The target was S-norcoclaurine synthase-like, from Sesamum.

Target sequence: MVQTKSLEIGVKVSAKEAWTVYGTLLLAKIAVEELPDQFSKLEVLNGNGSSGTIIQVFYTPGSTPPWYKELFKVVDDVRLVKEAEVIEGGALEQGFSYFGTVLEVKEKEGAKEECIVKGTIVYELKDASTPVSTDGLLTILNLAADYLIKHHHHCN

Starting minibinder sequence: MDFEDMSFEEVKDYIEELVKKYLKSSKEEGFDIFMEMFSMASDYYDENPGDDEDDEEEFLVLIEVIKEASELYFKQ

Backbone model:
């Protein structure tokens, strides 16, 4: 049975500006660079960040599993929606039979220089007692938001 | 330069020139150039009605140029 958990954050940049990070390879690059206690390396195995892209994210040395591969199933640059799933390693060796993420970026109503970023984990458990948390997703979304805010000041 | 008056081909040519700068840029400069390329593609698209499929196709061509450049940039 596929299950979901969602969260949202607000970001004080336009939806289009936020998408330059949330909808591209830069999101994964920021995550790996800013979380050296969890990740050691990012490799792009195929693609440019569009639909069909496959990345490999390596955990810190000595981790079991040592890495995961993620497929970008859908990257819709018009509607600002990204769907990705782990296709090998990672969560699939940690109690999940399926693990994916949906990101959506929307203009905040009445505030075109602000947006809402919604993250949803989509998962299926091998074992119903496996704990599931959005904490990792929230951390990555906030790192990207901080990156956007820091660089937004250069434009002003 | 007034970007409102640029044709699709003029915007694409400008973005392709930015790609050359981007691929040679430092980490500090690279994000600003990347944002500028995306901003140009988005501004072009926003100046056309969002319901037009031809406008979406042109936008996605521009985005693909930017994403190809980004992939090369990450491999350096």
């Amino acid at each position: 049975m596929v299950q979901t958990k969602s969260l949202e954050i607000g970001v004080k940049v336009s939806a289009k500006e936020a998408w330059t990070v949330y909808g591209t390879l830069l999101l994964a690059k920021i995550a790996v660079e800013e979380l050296p206690d969890q990740f050691s390396k990012l490799e792009v195995l195929n693609g440019n960040g569009s639909s069909g892209t496959i990345i490999q994210v390596f955990y810190t040395p000595g981790s079991t599993p040592p890495w995961y591969k993620e497929l970008f199933k859908v990257v819709d640059d018009v509607r600002l929606v990204k769907e990705a799933e782990v296709i090998e390693g990672g969560a699939l060796e940690q109690g999940f039979s399926y693990f994916g993420t949906v990101l959506e970026v929307k203009e905040k109503e009445g505030a075109k220089e602000e947006c809402i970023v919604k993250g949803t984990i989509v998962y299926e458990l091998k074992d119903a007692s496996t704990p599931v948390s959005t904490d990792g997703l929230l951390t990555i979304l906030n790192l990207a938001a901080d990156y956007l805010i820091k660089h937004h000041h250069h434009c002003n | 330069m007034d970007f409102e008056d640029m044709s699709f081909e003029e915007v694409k040519d400008y973005i392709e020139e930015l790609v050359k700068k981007y691929l040679k840029s430092s980490k500090e400069e690279g994000f600003d150039i990347f944002m500028e390329m995306f901003s140009m593609a988005s501004d072009y698209y926003d100046e056309n009605p969002g319901d037009d499929e031809d406008d979406e196709e042109e936008f996605l061509v521009l985005i693909e140029v930017i994403k190809e450049a980004s992939e090369l940039y990450f491999k350096q």

All structures here were modeled, so every effect on binding is a prediction, not a measurement.

The first design made the mutation I63L in the binder's third helix, where Ile63 rested against the target's Asp77. It ranked far below the start, and no reliable binding pose emerged. Leucine is the same size as isoleucine but branches differently, so shape may matter here.

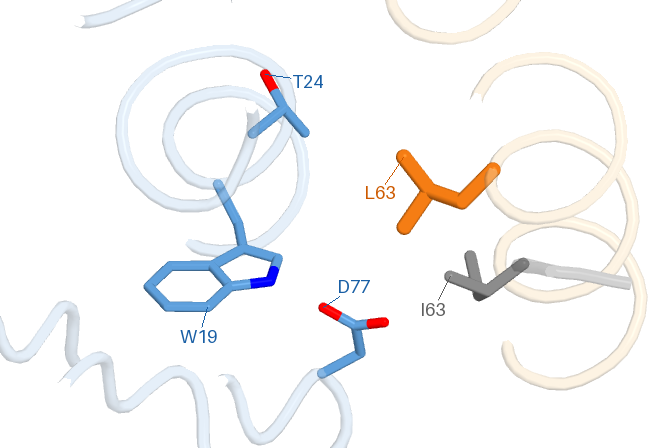
I63L is shown with the old side chain in gray, the new one in orange, and target Trp19, Thr24 and Asp77 in blue. The close-ups each come from a single predicted structure, whose polar contacts are dashed; the description keeps to bonds found in a majority of the models.

F31Y added a hydroxyl to a ring in the binder's second helix that lay against target Val21, Leu26, Tyr147 and His151. Predicted binding improved, making this the incumbent, the design to build on and beat. Tyrosine kept those contacts and hydrogen-bonded to target Thr20, probably helping by adding a polar link without sacrificing packing.

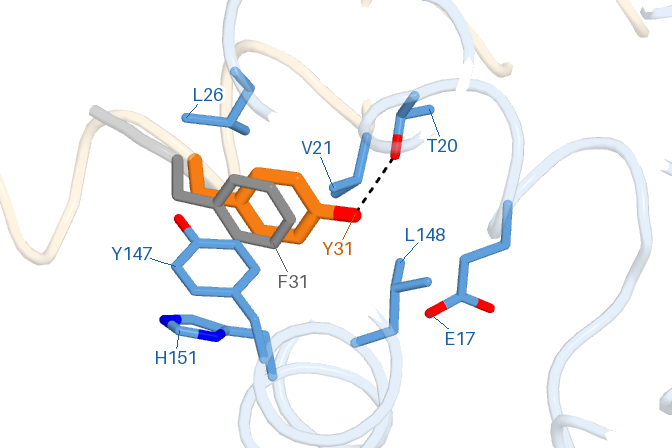
F31Y is shown among target Thr20, Val21, Leu26, Tyr147 and His151.

E56V replaced a third-helix glutamate that touched target Val78 and formed a salt bridge with Arg79. The design scored below the incumbent. Valine only grazed Val78 and could not pair with Arg79, losses that may have mattered in this version of the binder.

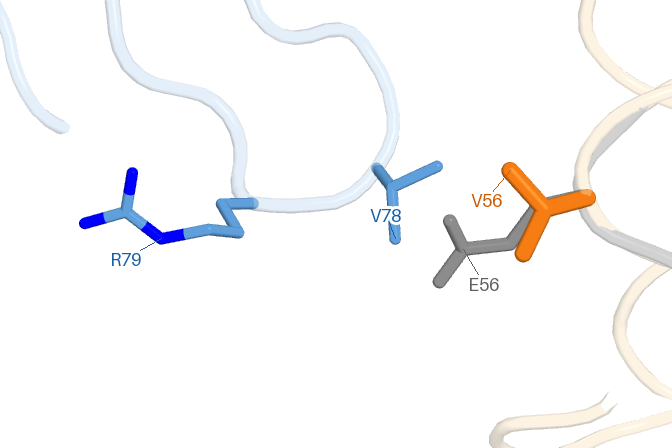
E56V appears beside target Val78 and Arg79.

In the second helix, D46P changed an aspartate that paired with target Lys16. Predicted binding was greatly reduced. Proline made no lasting target contact, while binder Tyr31 lost target Val21 and binder Glu56 lost its bridge to target Arg79. Lacking a backbone amide hydrogen, proline may have distorted the helix as well as removing a charge.

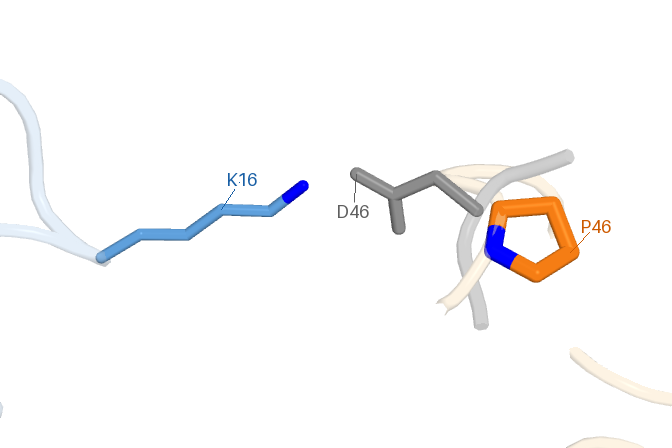
D46P is shown with target Lys16.

F59I and F74K replaced two third-helix rings, the first lying against target Asp77 and Val78, the second against Leu26 and Lys29. This design ranked far lower and had no dependable pose. Lost aromatic packing or repulsion between the new lysine and target Lys29 could have been responsible.

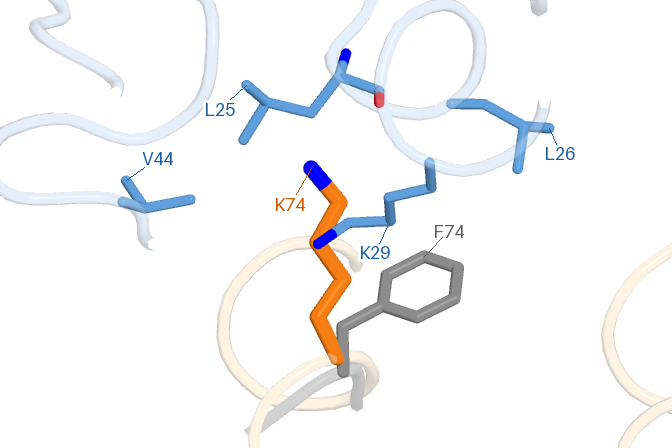
F74K is overlaid on the earlier pose near target Leu25, Leu26 and Lys29.

Next came F38E with L60I. Binder Phe38, in the second helix, covered target Thr20 and Thr24, while Leu60, in the third, brushed target Asp77 and Val78. The pair was far inferior by the score, with no convincing placement on the target. Burying a charge where a ring had been was a plausible cost, though neither mutation was tested alone.

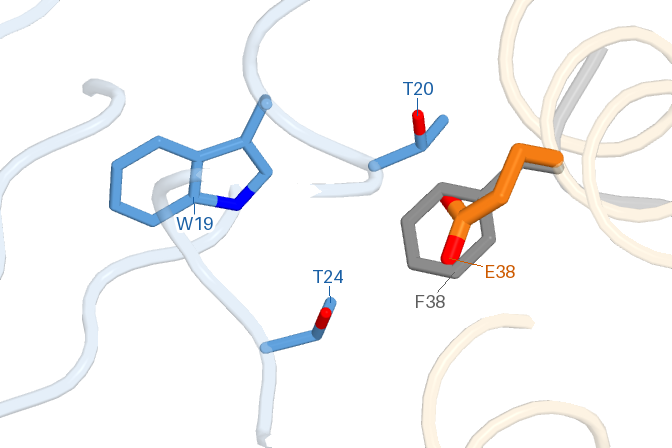
F38E is overlaid on the earlier pose near target Trp19, Thr20 and Thr24.

Y31K removed the ring nestled among target Thr20, Val21, Leu26, Tyr147 and His151, and E71P replaced a third-helix glutamate touching target Val44. Predicted binding fell sharply, leaving the pose uncertain. Lysine cannot reproduce a flat aromatic surface and proline tends to break helices, so either could have done the damage.

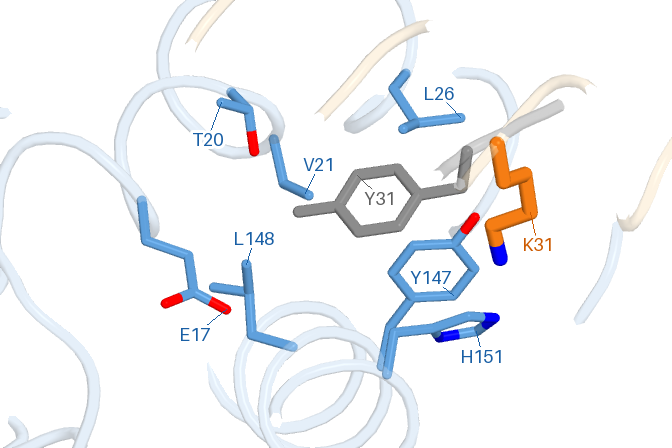
Y31K is overlaid on the earlier pose near target Thr20, Leu26, Tyr147 and His151.

L60I returned alongside E64R. Binder Leu60 skimmed target Asp77 and Val78, and Glu64, a turn further along, hydrogen-bonded to target Asn48 and Ser50. The design scored far below the incumbent. Ile60 packed against Val78, but Arg64 found no stable partner. The binder shifted, its Tyr31 leaving target Thr20, Val21 and His151 for Lys29. The longer, oppositely charged side chain at 64 may have prompted the move.

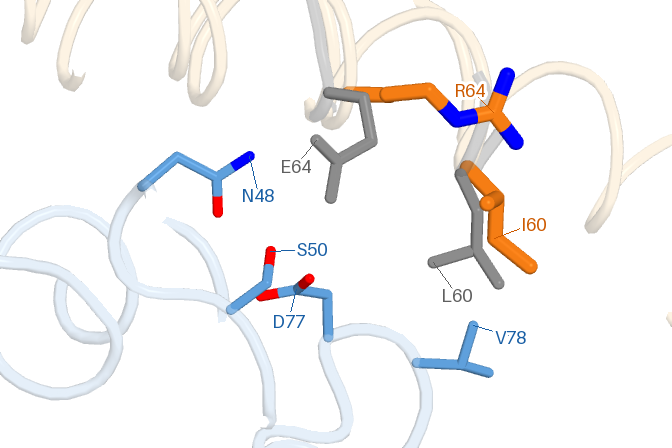
L60I and E64R appear with target Asn48, Ser50, Asp77 and Val78.

S26E altered a loop serine with no regular target contact, while F38M replaced the ring over target Thr20 and Thr24. Predicted binding was essentially unchanged. Glu26 stayed unengaged, Met38 kept only Thr20, and binder Tyr31 traded target Thr20, Val21 and His151 for Lys29 and Glu33. Methionine apparently supplied enough nonpolar surface, but neither mutation was kept.

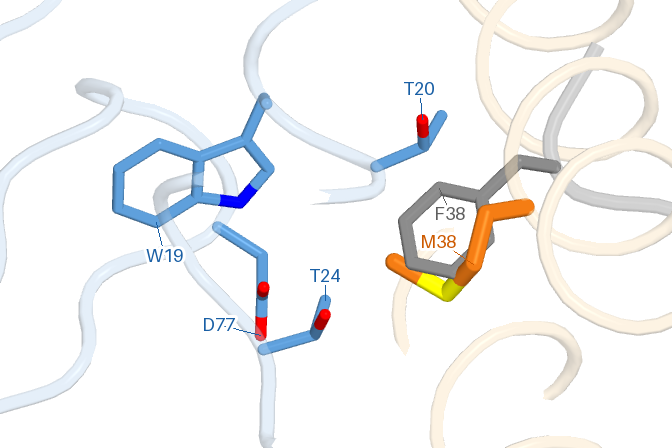
F38M is shown near target Trp19, Thr20, Thr24 and Asp77.

Y31R and F59W changed the tyrosine bonded to target Thr20 and the phenylalanine against target Asp77 and Val78. The result ranked far lower, without a trustworthy pose. Arginine may have suited the ring's largely nonpolar surroundings poorly, or tryptophan may have been too bulky.

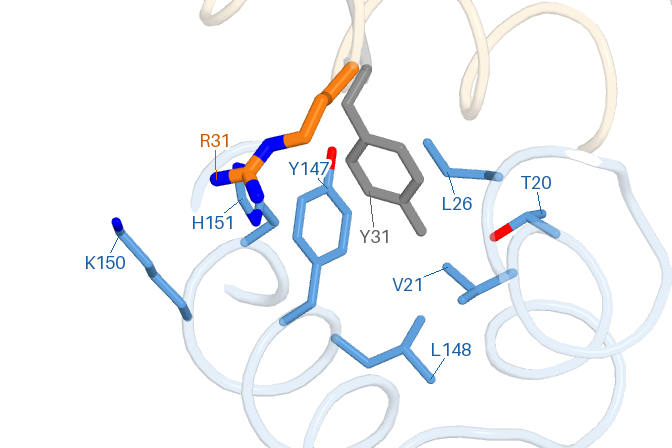
Y31R is overlaid on the earlier pose near target Thr20, Leu26, Tyr147 and His151.

E56I was combined with K67N. Binder Glu56 met target Val78 and Arg79, while Lys67, in the same helix, touched target Asn48, hydrogen-bonded to Ser50 and paired with Asp77. Predicted binding was much reduced, and no clear pose was found. Short, neutral asparagine probably could not replace lysine's links, although both mutations removed a salt-bridging charge.

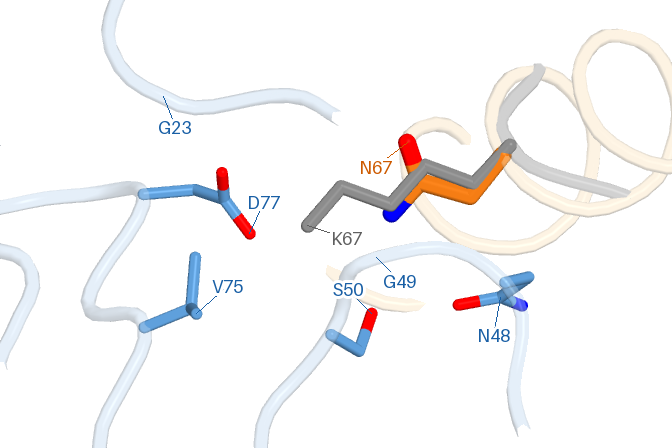
K67N is overlaid on the earlier pose near target Asn48, Ser50 and Asp77.

M35F changed a second-helix methionine lying on target Glu17 and Thr20, and S70E a third-helix serine with no consistent partner. This design scored above the incumbent and replaced it. Phe35 kept both contacts and reached target His153, which also hydrogen-bonded to binder Asp32. Glu70 packed against target Leu25 and bonded to the backbone of Leu26. The broader ring, the glutamate's longer reach, or both could explain the gain.

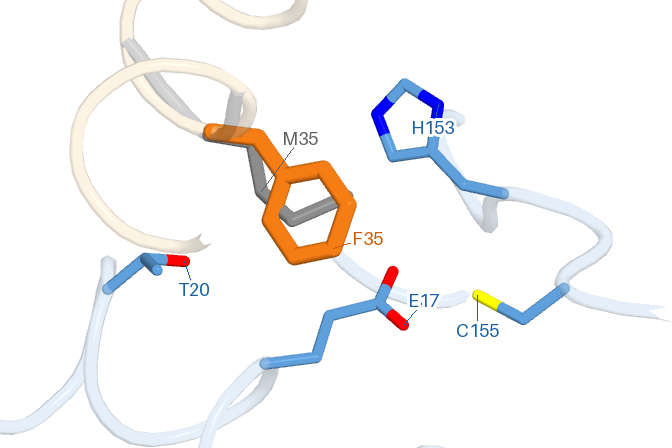
M35F appears with target Glu17, Thr20, His153 and Cys155.

F38W enlarged the ring then touching target Trp19 and Thr20, while E56D shortened the side chain meeting target Val78 and Arg79. The design ranked about level and was not kept. Trp38 added target Thr24 and Asp77, but Asp56 lost the salt bridge and scarcely reached Val78. The effects may have canceled, or both may have been small.

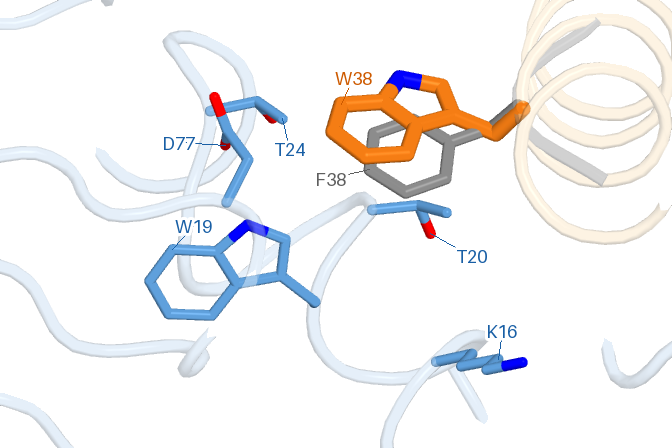
F38W is shown among target Trp19, Thr20, Thr24 and Asp77.

E56V was then tried on this newer incumbent, where Glu56 still contacted target Val78 and Arg79. Predicted binding was about the same, and glutamate stayed. Valine again made only glancing contact with Val78. Perhaps the mutations at 35 and 70 had made the salt bridge dispensable, since the local contacts did not explain the different outcome.

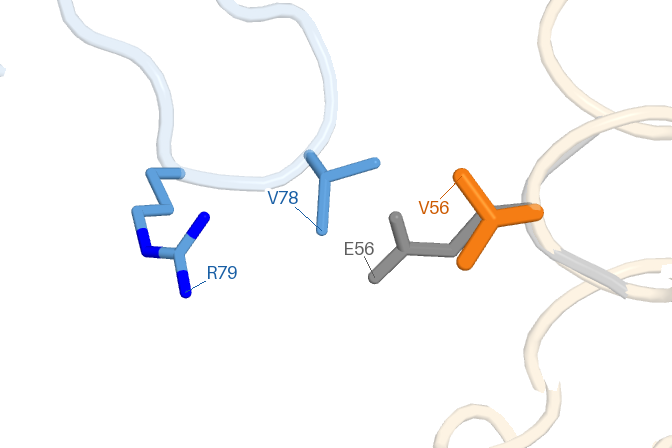
E56V is shown next to target Val78 and Arg79.

K67R and E71L followed. Binder Lys67 engaged target Asn48, Ser50 and Asp77, and Glu71 now lay against target Leu25 and Asn48. The pair was superior by the score and became the incumbent. Arg67 kept the Asp77 bridge and exchanged the Ser50 hydrogen bond for bonds to the backbones of target Gly23 and Gly49. Leu71 settled against target Val44 and Asn48. Arginine's ability to donate several hydrogen bonds and leucine's nonpolar fit with valine could each have helped.

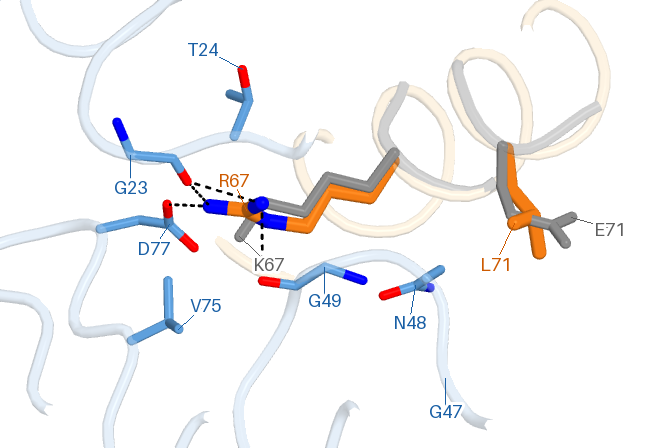
K67R and E71L appear with target Gly23, Asn48, Gly49 and Asp77.

F35R replaced a ring that by now touched only target Glu17. It scored roughly even with the incumbent, which stayed. Arg35 formed a salt bridge with Glu17 and bonded to the backbone of target His151, but the cost of pulling charged groups from water may have offset those links.

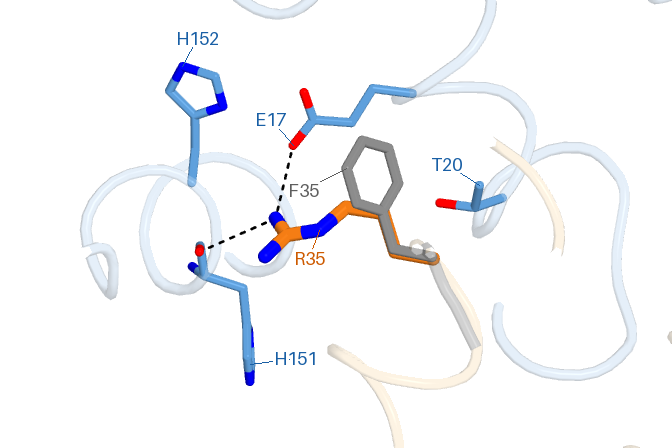
F35R is shown near target Glu17, Thr20 and His151.

Combining F35R with F38M changed both the ring on target Glu17 and the one on Thr20 and Thr24. Predicted binding again held about steady, and neither was carried forward. Arg35 made the same polar links and also touched target Cys155, while Met38 kept only Thr20. Neither position seemed to require a ring.

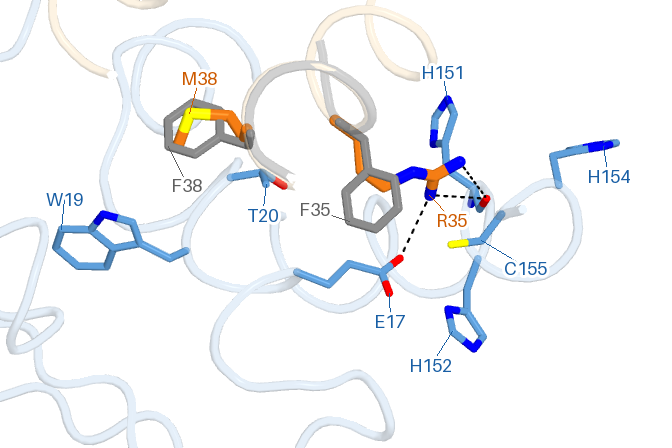
F35R and F38M appear with target Glu17, Thr20, His151 and Cys155.

E64D shortened the glutamate hydrogen-bonded to target Asn48. The design ranked alongside the incumbent without displacing it. Aspartate preserved the bond, suggesting that either acid could reach.

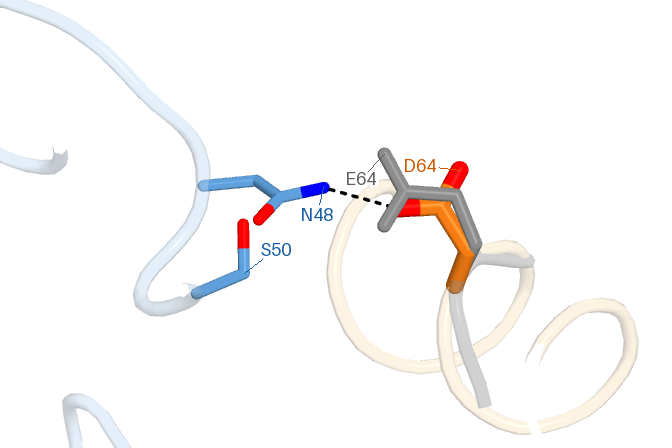
E64D is shown beside target Asn48 and Ser50.

Y22S, at a first-helix tyrosine with no persistent target contact, was paired with E64D, at the glutamate bonded to target Asn48. This design was far inferior by the score. Asp64 kept its bond and Ser22 stayed off the target, but binder Tyr31 lost its links to target Thr20 and His151, and binder Phe34 lost Thr20 too. Since E64D alone was neutral, Y22S was the likely cause, perhaps by loosening the binder's own fold.

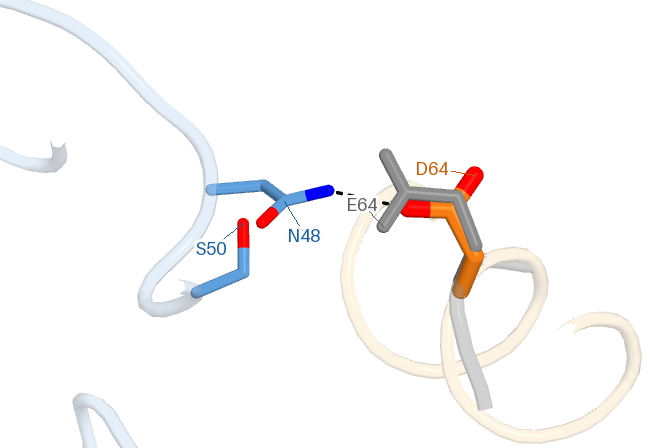
E64D appears with target Asn48 and Ser50.

The best design overall carried F31Y, M35F, K67R, S70E and E71L. It ranked far above the start, and its interface was predicted with confidence.

Final sequence: MDFEDMSFEEVKDYIEELVKKYLKSSKEEGYDIFFEMFSMASDYYDENPGDDEDDEEEFLVLIEVIREAELLYFKQ

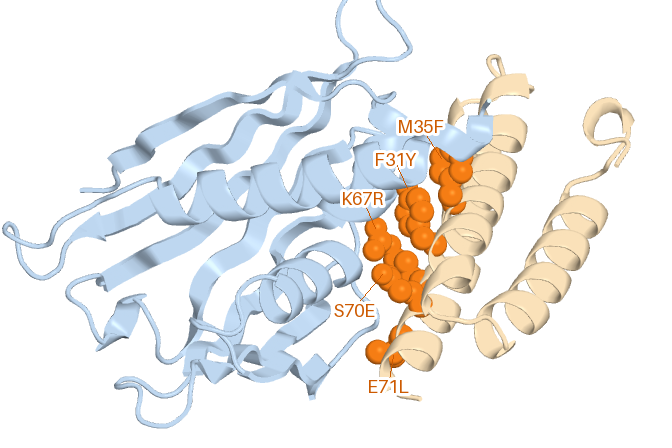
The final complex is shown with the target in pale blue, the binder in pale orange and the mutated side chains as orange spheres.

Against this target, the predictions favored a second helix offering tyrosine at 31, packed against target Leu26, Tyr147 and His151 and bonded to Thr20, with nonpolar side chains at 34 and 38 over target Thr20 and Thr24. Binder position 35 accepted phenylalanine or arginine, and Asp46 paired with target Lys16.

On the third helix, they favored Phe59 and Ile63 against target Asp77, an acid at 64 for target Asn48, and arginine at 67 to reach both Asp77 and the target backbone. Binder Glu70, Leu71 and Phe74 completed the face near target Leu25, Leu26 and Val44, though several of these preferences rested on paired mutations. The predictions argued against leucine at 63, proline in the contacting helices and serine at 22, and, less certainly, against charges at 31, 38 or 74 and a positive charge at 64.